A nanobody against elongation factor 1-beta: reading the interface one design at a time

The residue that stands out on this target is a phenylalanine in a loop, an exposed aromatic ring beside a strand edge rich in acidic side chains. The target is elongation factor 1-beta from Methanothrix, a relative of the factors that help recharge elongation factor 1-alpha with GTP; the chain used here may be only one of its domains. The binder is a nanobody, numbered straight along its chain. Everything below, structures and binding outcomes alike, is computed from predicted interfaces; nothing has been measured.

Target sequence: MGDAAVRMKVMPESTDVDLEKLAEDIRKAVPSFARMHAIEQKPIAFGLKALIVVTIMDDKGGRSPDEIEEAVRKLPGVESVEVEEVGLI
Starting nanobody sequence: QVQLQESGGGLVQAGGSLRLSCAASGTISRIIVMGWYRQAPGKERELVASIFSNGHINYADSVKGRFTISRDNAKNTVYLQMNSLKPEDTAVYYCAVLVVLPSPSNAVRLYWGQGTQVTVSS

The two are predicted to dock like this:
């Protein structure tokens, strides 16, 4: 019985996006089979910061990191979501 | 691969104008933001102007009212119209483009141009 950590880079669509609000929307959007571990801001370019999001899920529960990614991608103010790493813990 | 083709620049007298352009090509899903940085000798590279895909535009305080950024979406090209140039605008100007690469990665990547010298004489 193991868990998987899913790290995603979430890019806002502009510098006008309220990153604190987006972070809270992300926490609410994470599907019930996963749990929030951390959200950090990372400067990228042009005054944009990404949110680096780590969630934890059961690696053998029959669910996919893609479901987490898609839930986040649908939120207002999100330009892109990139799954950077999926690692067993 | 993404390539940036820069043009414009050169030597101009104070009060004059120049227009820089930068065309992005290659394997791109979409462009998030395009813009220009500049770096004068002995100084750090600074953001000059940017234009986001949603239409938002930002300018450095030092260039507001004198520079205008615009884009041609059909050509993935950004332009910087530089009016009322001053000697302190002398720098190497770098185009920068933040893009989303296509599936499967959907990676966000920053690309830089090679730089274009702008020299403003008194």
């Amino acid at each position: 019985m193991g868990d998987a950590a899913v790290r995603m880079k979430v890019m806002p669509e502009s510098t006008d996006v309220d990153l604190e609000k987006l972070a809270e929307d992300i926490r609410k959007a994470v599907p019930s089979f996963a749990r929030m571990h951390a959200i950090e801001q990372k400067p990228i370019a042009f005054g944009l910061k990404a949110l680096i999001v780590v969630t934890i899920m059961d690696d053998k529960g029959g669910r996919s990191p893609d479901e987490i990614e898609e839930a986040v991608r649908k939120l207002p103010g999100v330009e892109s979501v990139e799954v950077e790493e999926v690692g067993l813990i | 691969q993404v390539q940036l083709q820069e043009s414009g620049g050169g030597l101009v007298q104070a009060g004059g104008s120049l227009r820089l352009s930068c065309a992005a090509s290659g394997t791109i899903s979409r462009i998030i933001v395009m813009g220009w940085y500049r770096q004068a000798p002995g100084k750090e590279r600074e953001l000059v102007a940017s234009i986001f895909s949603n239409g938002h535009i930002n300018y450095a305080d030092s260039v507001k009212g004198r520079f205008t950024i615009s884009r041609d979406n059909a050509k993935n090209t950004v332009y910087l119209q530089m009016n009322s140039l001053k000697p302190e605008d002398t720098a190497v100007y770098y185009c920068a483009v933040l893009v989303v690469l296509p599936s499967p990665s959907n990676a966000v990547r920053l690309y830089w141009g090679q730089g274009t010298q702008v020299t403003v004489s008194s």

The phenylalanine is Phe46. In the starting model it meets the binder's Val33, Tyr37, Leu47, Ser50, Ala96 and Leu98. To one side, the binder's Arg30 pairs with the target's Glu79, and Arg109 pairs with Glu82 while sitting close to the like-charged Lys9. To the other, Phe52 covers Ser14 and Leu48. Each design below changes the best version so far, which I call the template.

The first design carries histidine 56 to leucine, in CDR2. His56 hydrogen-bonds to the target's Asp16 and rests against it. The mutation is predicted to leave the binder's hold on the target tighter than the template's, so it is carried forward. Leu56 still touches Asp16 but without the hydrogen bond, while the binder's Asn54 gains one to Ser14. That new bond may offset the lost one, though the contacts don't fully explain the gain.

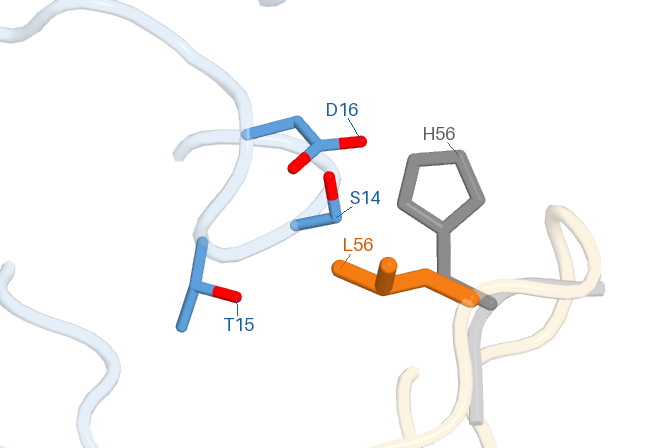
Histidine 56 to leucine, with the old side chain gray, the new one orange and the target's Ser14, Thr15 and Asp16 blue. In every panel, a dashed line is a polar contact in that particular model; some don't hold up in repeat predictions, and the text doesn't count them.

Next comes glycine 35 to arginine, in CDR1. Gly35 lies under the Phe46 contact and only grazes that ring. Carrying arginine here, the binder is predicted to bind far worse than the template, which stays. The model offers no trustworthy placement for Arg35. A long, charged side chain probably cannot fit where there was none.

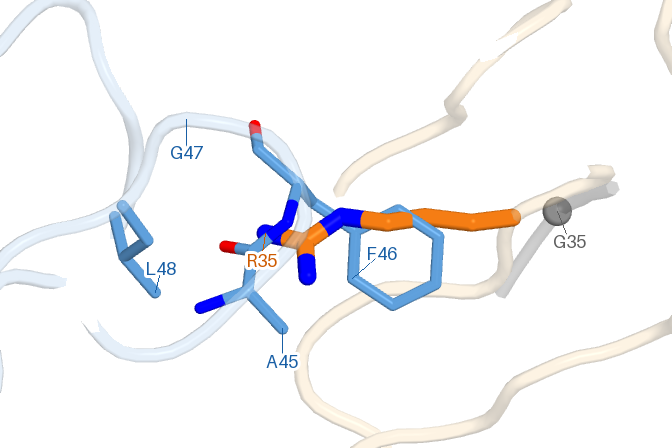
Glycine 35 to arginine, laid onto the earlier design's pose, with the target's Ala45, Phe46, Gly47 and Leu48.

The following design combines arginine 30 to isoleucine, leucine 56 to tyrosine and valine 108 to arginine. Arg30 holds Glu79 through a salt bridge and a hydrogen bond to its backbone, Leu56 lies on Asp16, and Val108, in CDR3, covers Met11. Computed against the template, the outcome is strongly negative for binding, and the template is kept. No reliable pose emerges, so the new contacts can't be read. Losing the charge that faces Glu79 is a plausible contributor, but the three changes can't be separated.

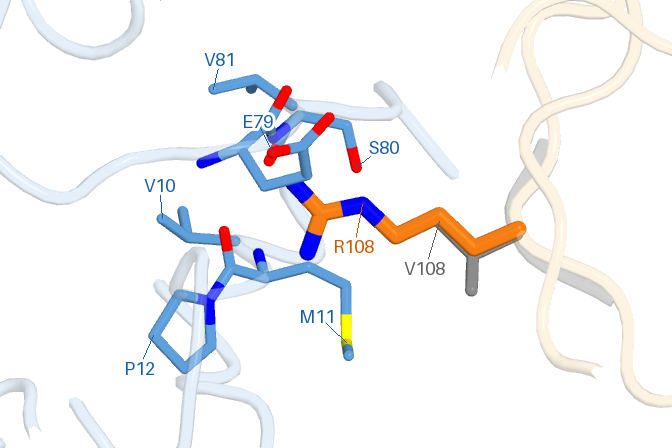
Valine 108 to arginine, laid onto the earlier design's pose, with the target's Val10, Met11, Pro12, Glu79, Ser80 and Val81.

Another triple takes arginine 30 to methionine, isoleucine 32 to arginine and asparagine 106 to leucine. Arg30 makes the Glu79 contacts just described, Ile32 lies against the same glutamate, and Asn106 skims Val81 and Glu82. Together the mutations are predicted to render the binder far less potent, and the template stands. Arg32 finds hydrogen bonds to the backbone of Pro12 and Glu13, but Met30 only skims Glu79, and Phe52, Asn54 and Leu56 lose their contacts with Ser14 and Asp16. The new polar bonds probably don't repay the lost salt bridge.

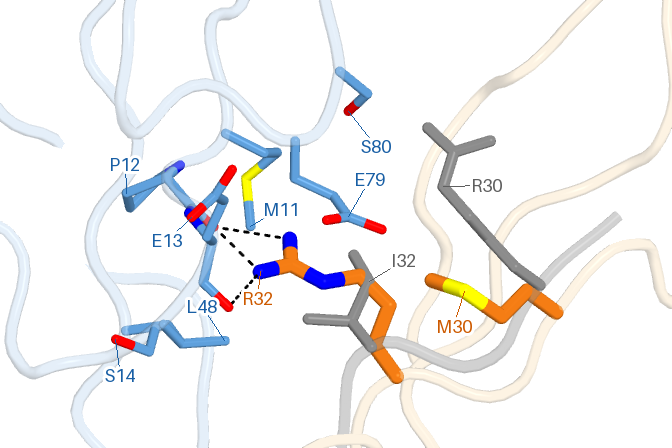
Arginine 30 to methionine and isoleucine 32 to arginine, with the target's Met11, Pro12, Glu13, Ser14, Leu48, Glu79 and Ser80.

Then come asparagine 58 to aspartate, serine 105 to asparagine and arginine 109 to glutamate. In the template Asn58 grazes Thr15, Ser105 grazes Glu82, and Arg109 sits near Lys9, an unhelpful like-charge pairing. Here's my read on the trio: probably no real difference in affinity, as predicted, so the template doesn't change. Asp58 and Glu109 make no lasting contact, Asn105 still only grazes Glu82, and Arg30 sits less snugly on Glu79. Little was held at these three positions, so little is likely lost.

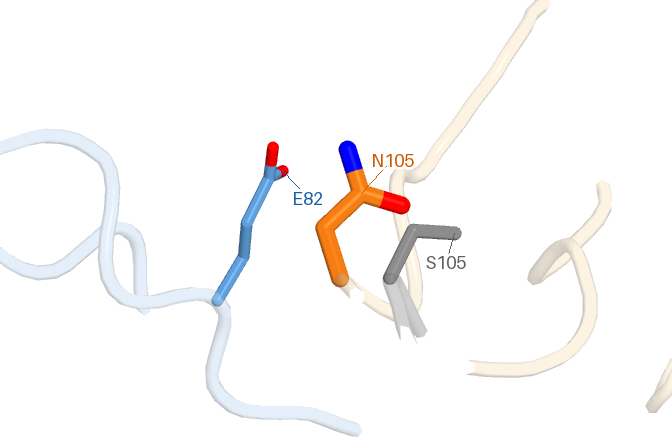
Serine 105 to asparagine, with the target's Glu82.

Two serines change next: serine 53 to arginine in CDR2 and serine 105 to arginine in CDR3. Ser53 makes no lasting contact, and Ser105 only grazes Glu82. Judged computationally, the pair is beneficial, and it becomes the template. Arg53 forms a salt bridge with Glu79, while Arg105 runs lightly along Val81, Glu82, Val83 and Glu84. Positive charge beside an acidic strand is the likely reason, though the share of each arginine is unknown.

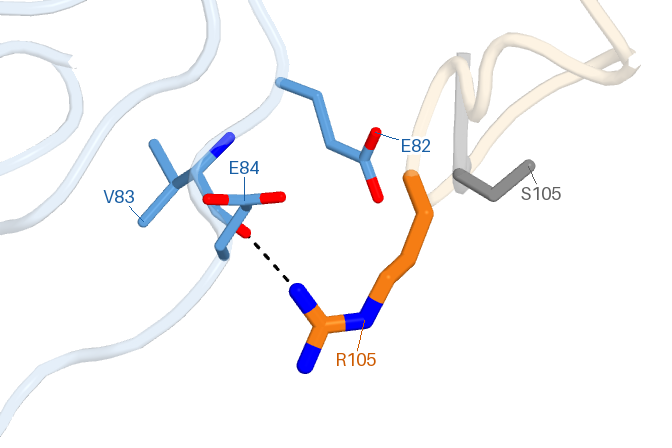
Serine 105 to arginine, with the target's Glu82, Val83 and Glu84.

Position 35 returns with glycine 35 to leucine, alone. As before, the glycine just grazes Phe46. The mutation is predicted to leave the binder's hold much looser than the template's, and it is dropped. Leu35 does press on Phe46, but Tyr37 loses its hydrogen bond to that residue's backbone, and Leu47 and Ser50 lose the ring. New polar contacts from Arg105 and Asn106, to Glu69 and Val81, don't compensate. The added bulk probably pushes the ring off its other partners.

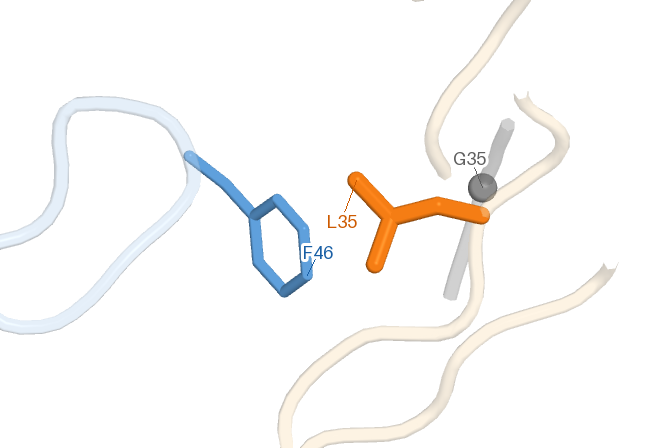
Glycine 35 to leucine, with the target's Phe46.

In CDR2, phenylalanine 52 to histidine is paired with arginine 53 to asparagine. Phe52 covers Ser14, Thr15 and Leu48; Arg53 holds its salt bridge to Glu79. Carrying both, the binder is predicted to bind worse than the template, which remains. His52 keeps only Leu48, and Asn53 reaches nothing steadily, although Arg109 regains its salt bridge with Glu82. The smaller, more polar ring and the missing charge may both matter.

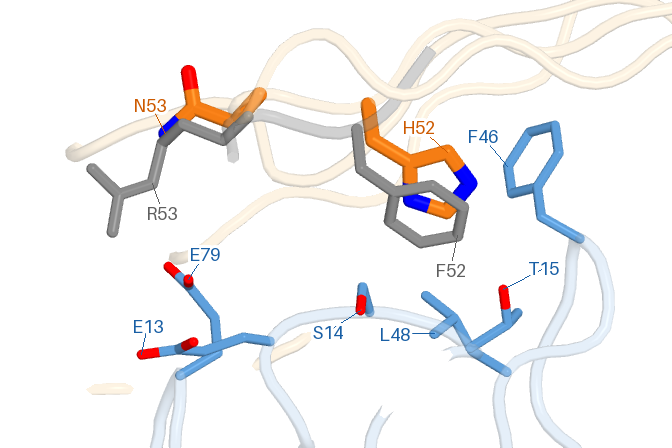
Phenylalanine 52 to histidine and arginine 53 to asparagine, with the target's Glu13, Ser14, Thr15, Phe46, Leu48 and Glu79.

Valine 100 to isoleucine is a small change in CDR3, where Val100 just grazes Ser80. Computed against the template, the outcome is flat for binding, and the template is kept. Ile100 rests more fully on Ser80, but one extra carbon against a small polar residue probably adds little.

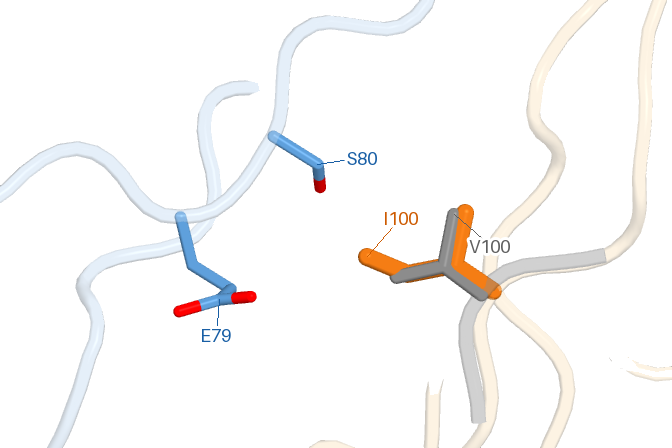
Valine 100 to isoleucine, with the target's Glu79 and Ser80.

Also in CDR3, alanine 107 to arginine changes a residue that only grazes Glu82. The mutation is predicted to render the binder neither more nor less potent, and it isn't carried forward. Arg107 lies against Glu82, and Arg109 again pairs with that glutamate while sitting near Lys9. Crowding several positive charges around one acid may limit the return.

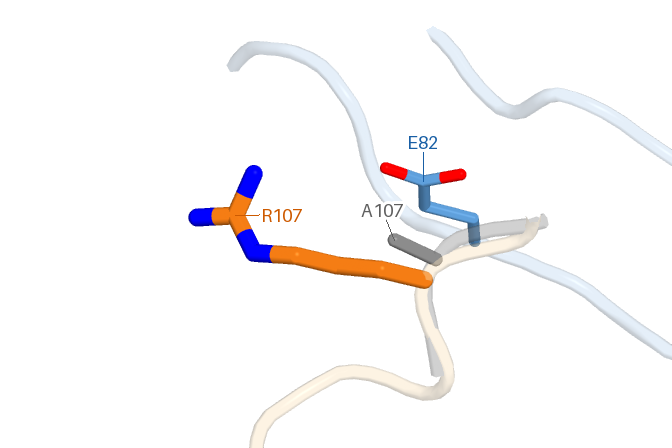
Alanine 107 to arginine, with the target's Glu82.

The next design joins valine 33 to threonine, glycine 35 to glutamine and asparagine 54 to leucine. Val33 touches Phe46, Gly35 grazes it, and Asn54 hydrogen-bonds to Ser14. Here's my read: probably a large loss in affinity, by prediction, and the template stays. No dependable pose is available to show the new contacts. Glutamine's bulk at 35 is a likely problem, but the other two changes may share the blame.

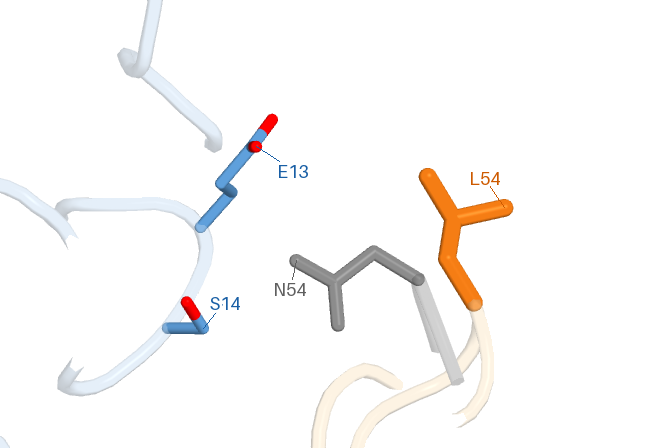
Asparagine 54 to leucine, laid onto the earlier design's pose, with the target's Glu13 and Ser14.

Valine 33 to isoleucine comes with arginine 53 to glycine and alanine 96 to leucine. Val33 and Ala96 both touch Phe46, and Arg53 pairs with Glu79. The computed verdict on this variant is heavily detrimental, so the template holds. Ile33 and Leu96 still touch Phe46, but the Glu79 salt bridge from position 53 is gone, as are the contacts of Asn54, Leu56 and Asn58 with Ser14, Asp16 and Thr15. Extra bulk around the ring may shift the CDR2 side, though the design doesn't isolate it.

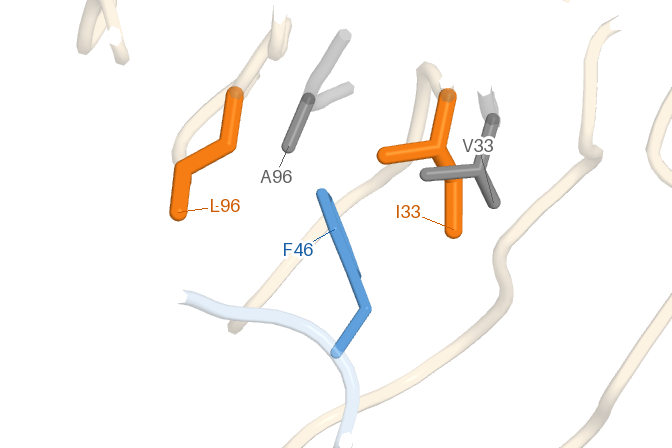
Valine 33 to isoleucine and alanine 96 to leucine, with the target's Phe46.

Three CDR3 changes follow: alanine 96 to arginine, proline 102 to aspartate and alanine 107 to asparagine. Ala96 touches Phe46, Pro102 has no lasting contact, and Ala107 grazes Glu82. Together they are predicted to leave the binder's hold tighter than the template's, and they form the new template. Arg96 stays on Phe46, Asn107 hydrogen-bonds to Glu82, Arg109 pairs with Glu82 again, and Ile32 reaches Met11. Asp102 still touches nothing, while Asn58 and Leu98 each lose a contact. The added polar bonds to Glu82 are a reasonable explanation, but no single mutation can claim the gain.

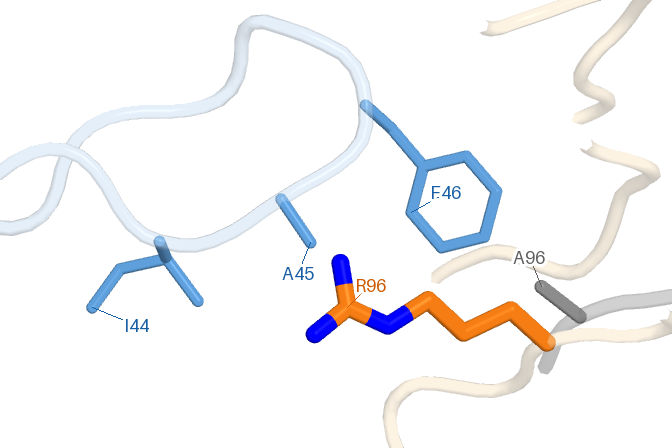
Alanine 96 to arginine, with the target's Ile44, Ala45 and Phe46.

Now arginine 30 to tryptophan, arginine 53 to lysine and arginine 96 to tyrosine change together. Arg30 and Arg53 both pair with Glu79, and Arg96 lies on Phe46. Carrying all three, the binder is predicted to bind far worse than the template, which is retained. Trp30 keeps a hydrogen bond to Glu79 but no salt bridge, Lys53 keeps its salt bridge, and Tyr96 still meets Phe46. Asn54 loses Ser14 and Leu110 loses Ile44. The loss of charge at 30 probably hurts, yet these contacts hardly account for so large a drop.

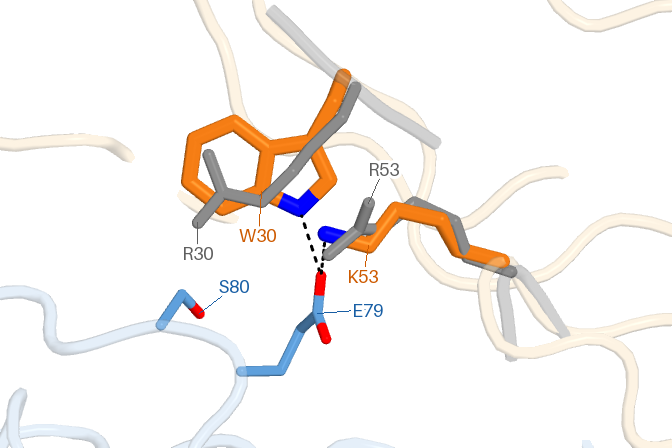
Arginine 30 to tryptophan and arginine 53 to lysine, with the target's Glu79 and Ser80.

Another triple takes arginine 53 to serine, leucine 56 to histidine and arginine 96 to alanine, restoring three starting residues. Arg53 pairs with Glu79, Leu56 touches Ser14 and Asp16, and Arg96 lies on Phe46. Computed against the template, the outcome is strongly negative for binding, so nothing changes. His56 gains hydrogen bonds to Thr15 and Asp16, and Ala96 still touches Phe46, but Ser53 only grazes Glu79 and Asn54 loses Ser14. The missing salt bridge is a likely factor, not an isolated one.

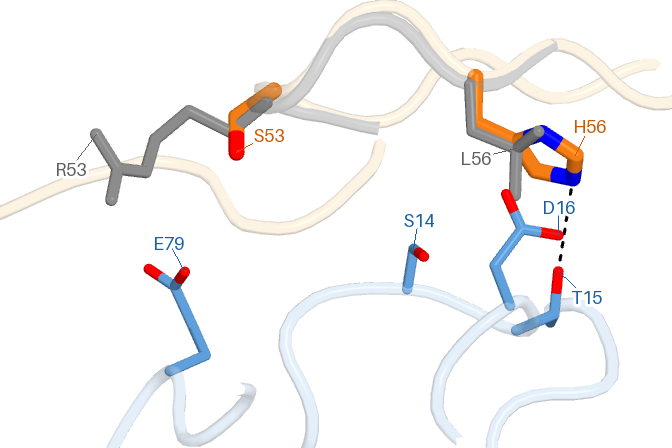
Arginine 53 to serine and leucine 56 to histidine, with the target's Ser14, Thr15, Asp16 and Glu79.

At the end of CDR3, valine 108 to leucine, arginine 109 to isoleucine and leucine 110 to isoleucine are made together. Val108 covers Met11 and its backbone hydrogen-bonds to Glu82, Arg109 pairs with Glu82, and Leu110 touches Ile44 and Ala45. The set is predicted to render the binder far less potent, and the template is kept. Leu108 touches Lys9 and Met11 but loses the backbone bond, Ile109 reaches nothing steadily, and Ile110 keeps only Ile44. Swapping a charged partner of Glu82 for a greasy one probably contributes.

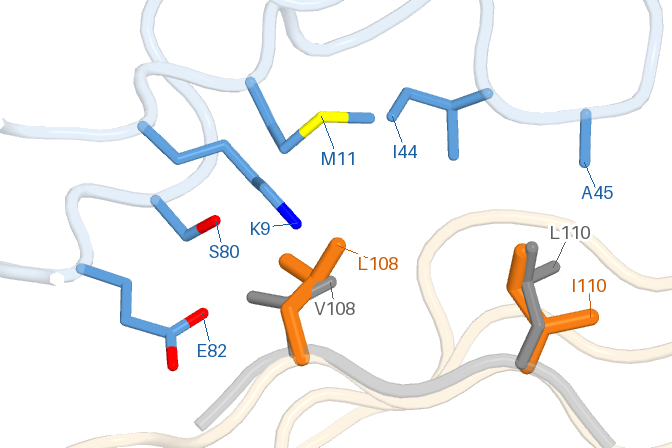
Valine 108 to leucine and leucine 110 to isoleucine, with the target's Lys9, Met11, Ile44, Ala45, Ser80 and Glu82.

CDR2 changes again with phenylalanine 52 to valine, arginine 53 to isoleucine and asparagine 54 to glycine. These residues supply, in turn, the cover over Ser14, Thr15 and Leu48, the salt bridge to Glu79 and the hydrogen bond to Ser14. Here's my read: probably a large loss in affinity, by prediction, and the template remains. The model gives no placement worth interpreting. An aromatic ring, a charge and a polar group all go at once, which likely leaves this side with little to hold.

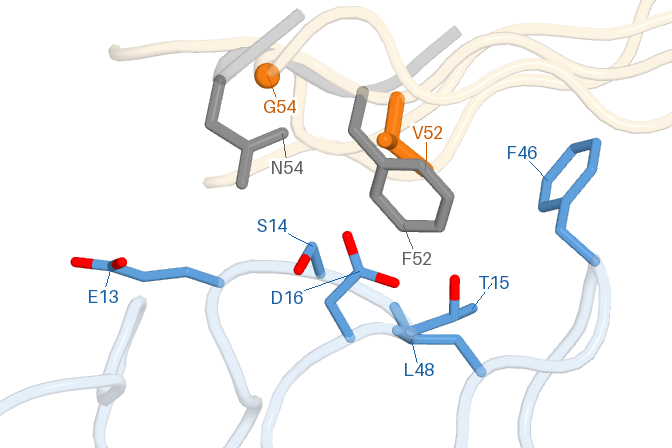
Phenylalanine 52 to valine and asparagine 54 to glycine, with the target's Glu13, Ser14, Thr15, Asp16, Phe46 and Leu48.

Phenylalanine 52 to tryptophan tests the same position alone, starting from the same contacts with Ser14, Thr15 and Leu48. Judged computationally, it is detrimental, and the template stays. Trp52 keeps all three and adds Phe46, but Ile32 loses Met11 and Leu56 loses Ser14. The larger ring probably disturbs its neighbors more than it helps.

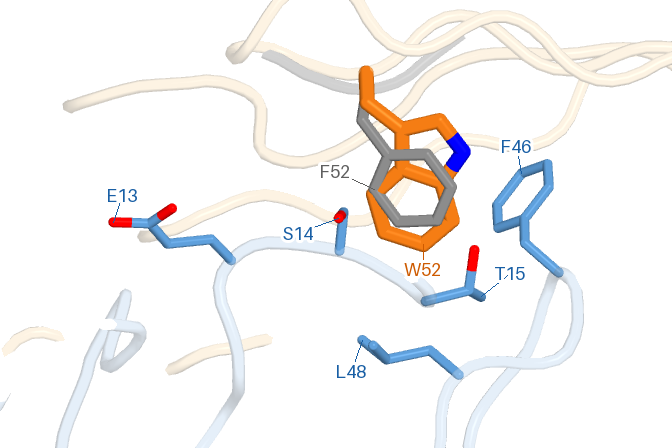
Phenylalanine 52 to tryptophan, with the target's Glu13, Ser14, Thr15, Phe46 and Leu48.

The best design overall is therefore the one that introduced Arg96, Asp102 and Asn107, on top of Leu56, Arg53 and Arg105. It is predicted to bind far better than the starting nanobody, with a confidently modelled interface.

Final nanobody sequence: QVQLQESGGGLVQAGGSLRLSCAASGTISRIIVMGWYRQAPGKERELVASIFRNGLINYADSVKGRFTISRDNAKNTVYLQMNSLKPEDTAVYYCRVLVVLDSPRNNVRLYWGQGTQVTVSS

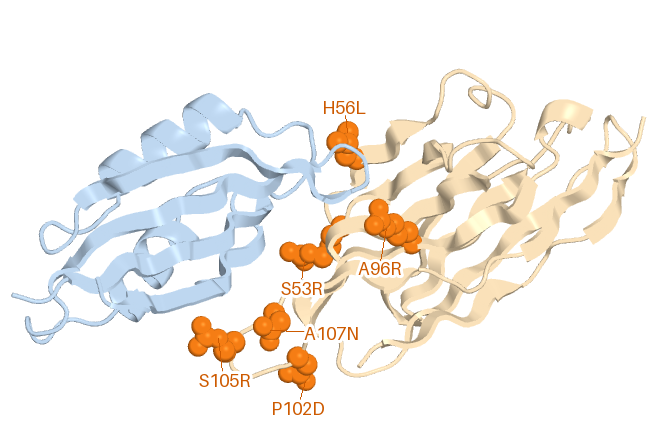
The whole final complex, target pale blue and binder pale orange, with the side chains that differ from the start as orange spheres.

What this target wants, as far as the predictions go, is a snug seat for Phe46 flanked by positive charge. Tyr37, Leu47 and Ser50 form part of that seat and were never varied. Position 35 should stay glycine: arginine and leucine each fail there alone. Valine is the safest choice at 33, though its replacements were only tried in company. Position 96 favors arginine within the best combination, and its contact with Phe46 alone doesn't guarantee success.

Toward Glu79, the predictions favor arginine at both 30 and 53. Every design that removes either charge after it is in place does worse, always alongside other changes. Near Glu82, Asn107 and Arg109 look useful, but this edge is more forgiving: arginine at 107 is neutral, and glutamate at 109 was neutral in an earlier template. Val108 and Leu110 are best left alone, on evidence from combined changes only.

On the CDR2 side, phenylalanine suits position 52, since tryptophan alone is worse and histidine or valine fare badly in combinations. Asn54 is worth keeping for Ser14, and leucine beats histidine at 56 in the one clean comparison. Above all, avoid bulk beneath Phe46 and avoid trading away the charges that face the acidic strand.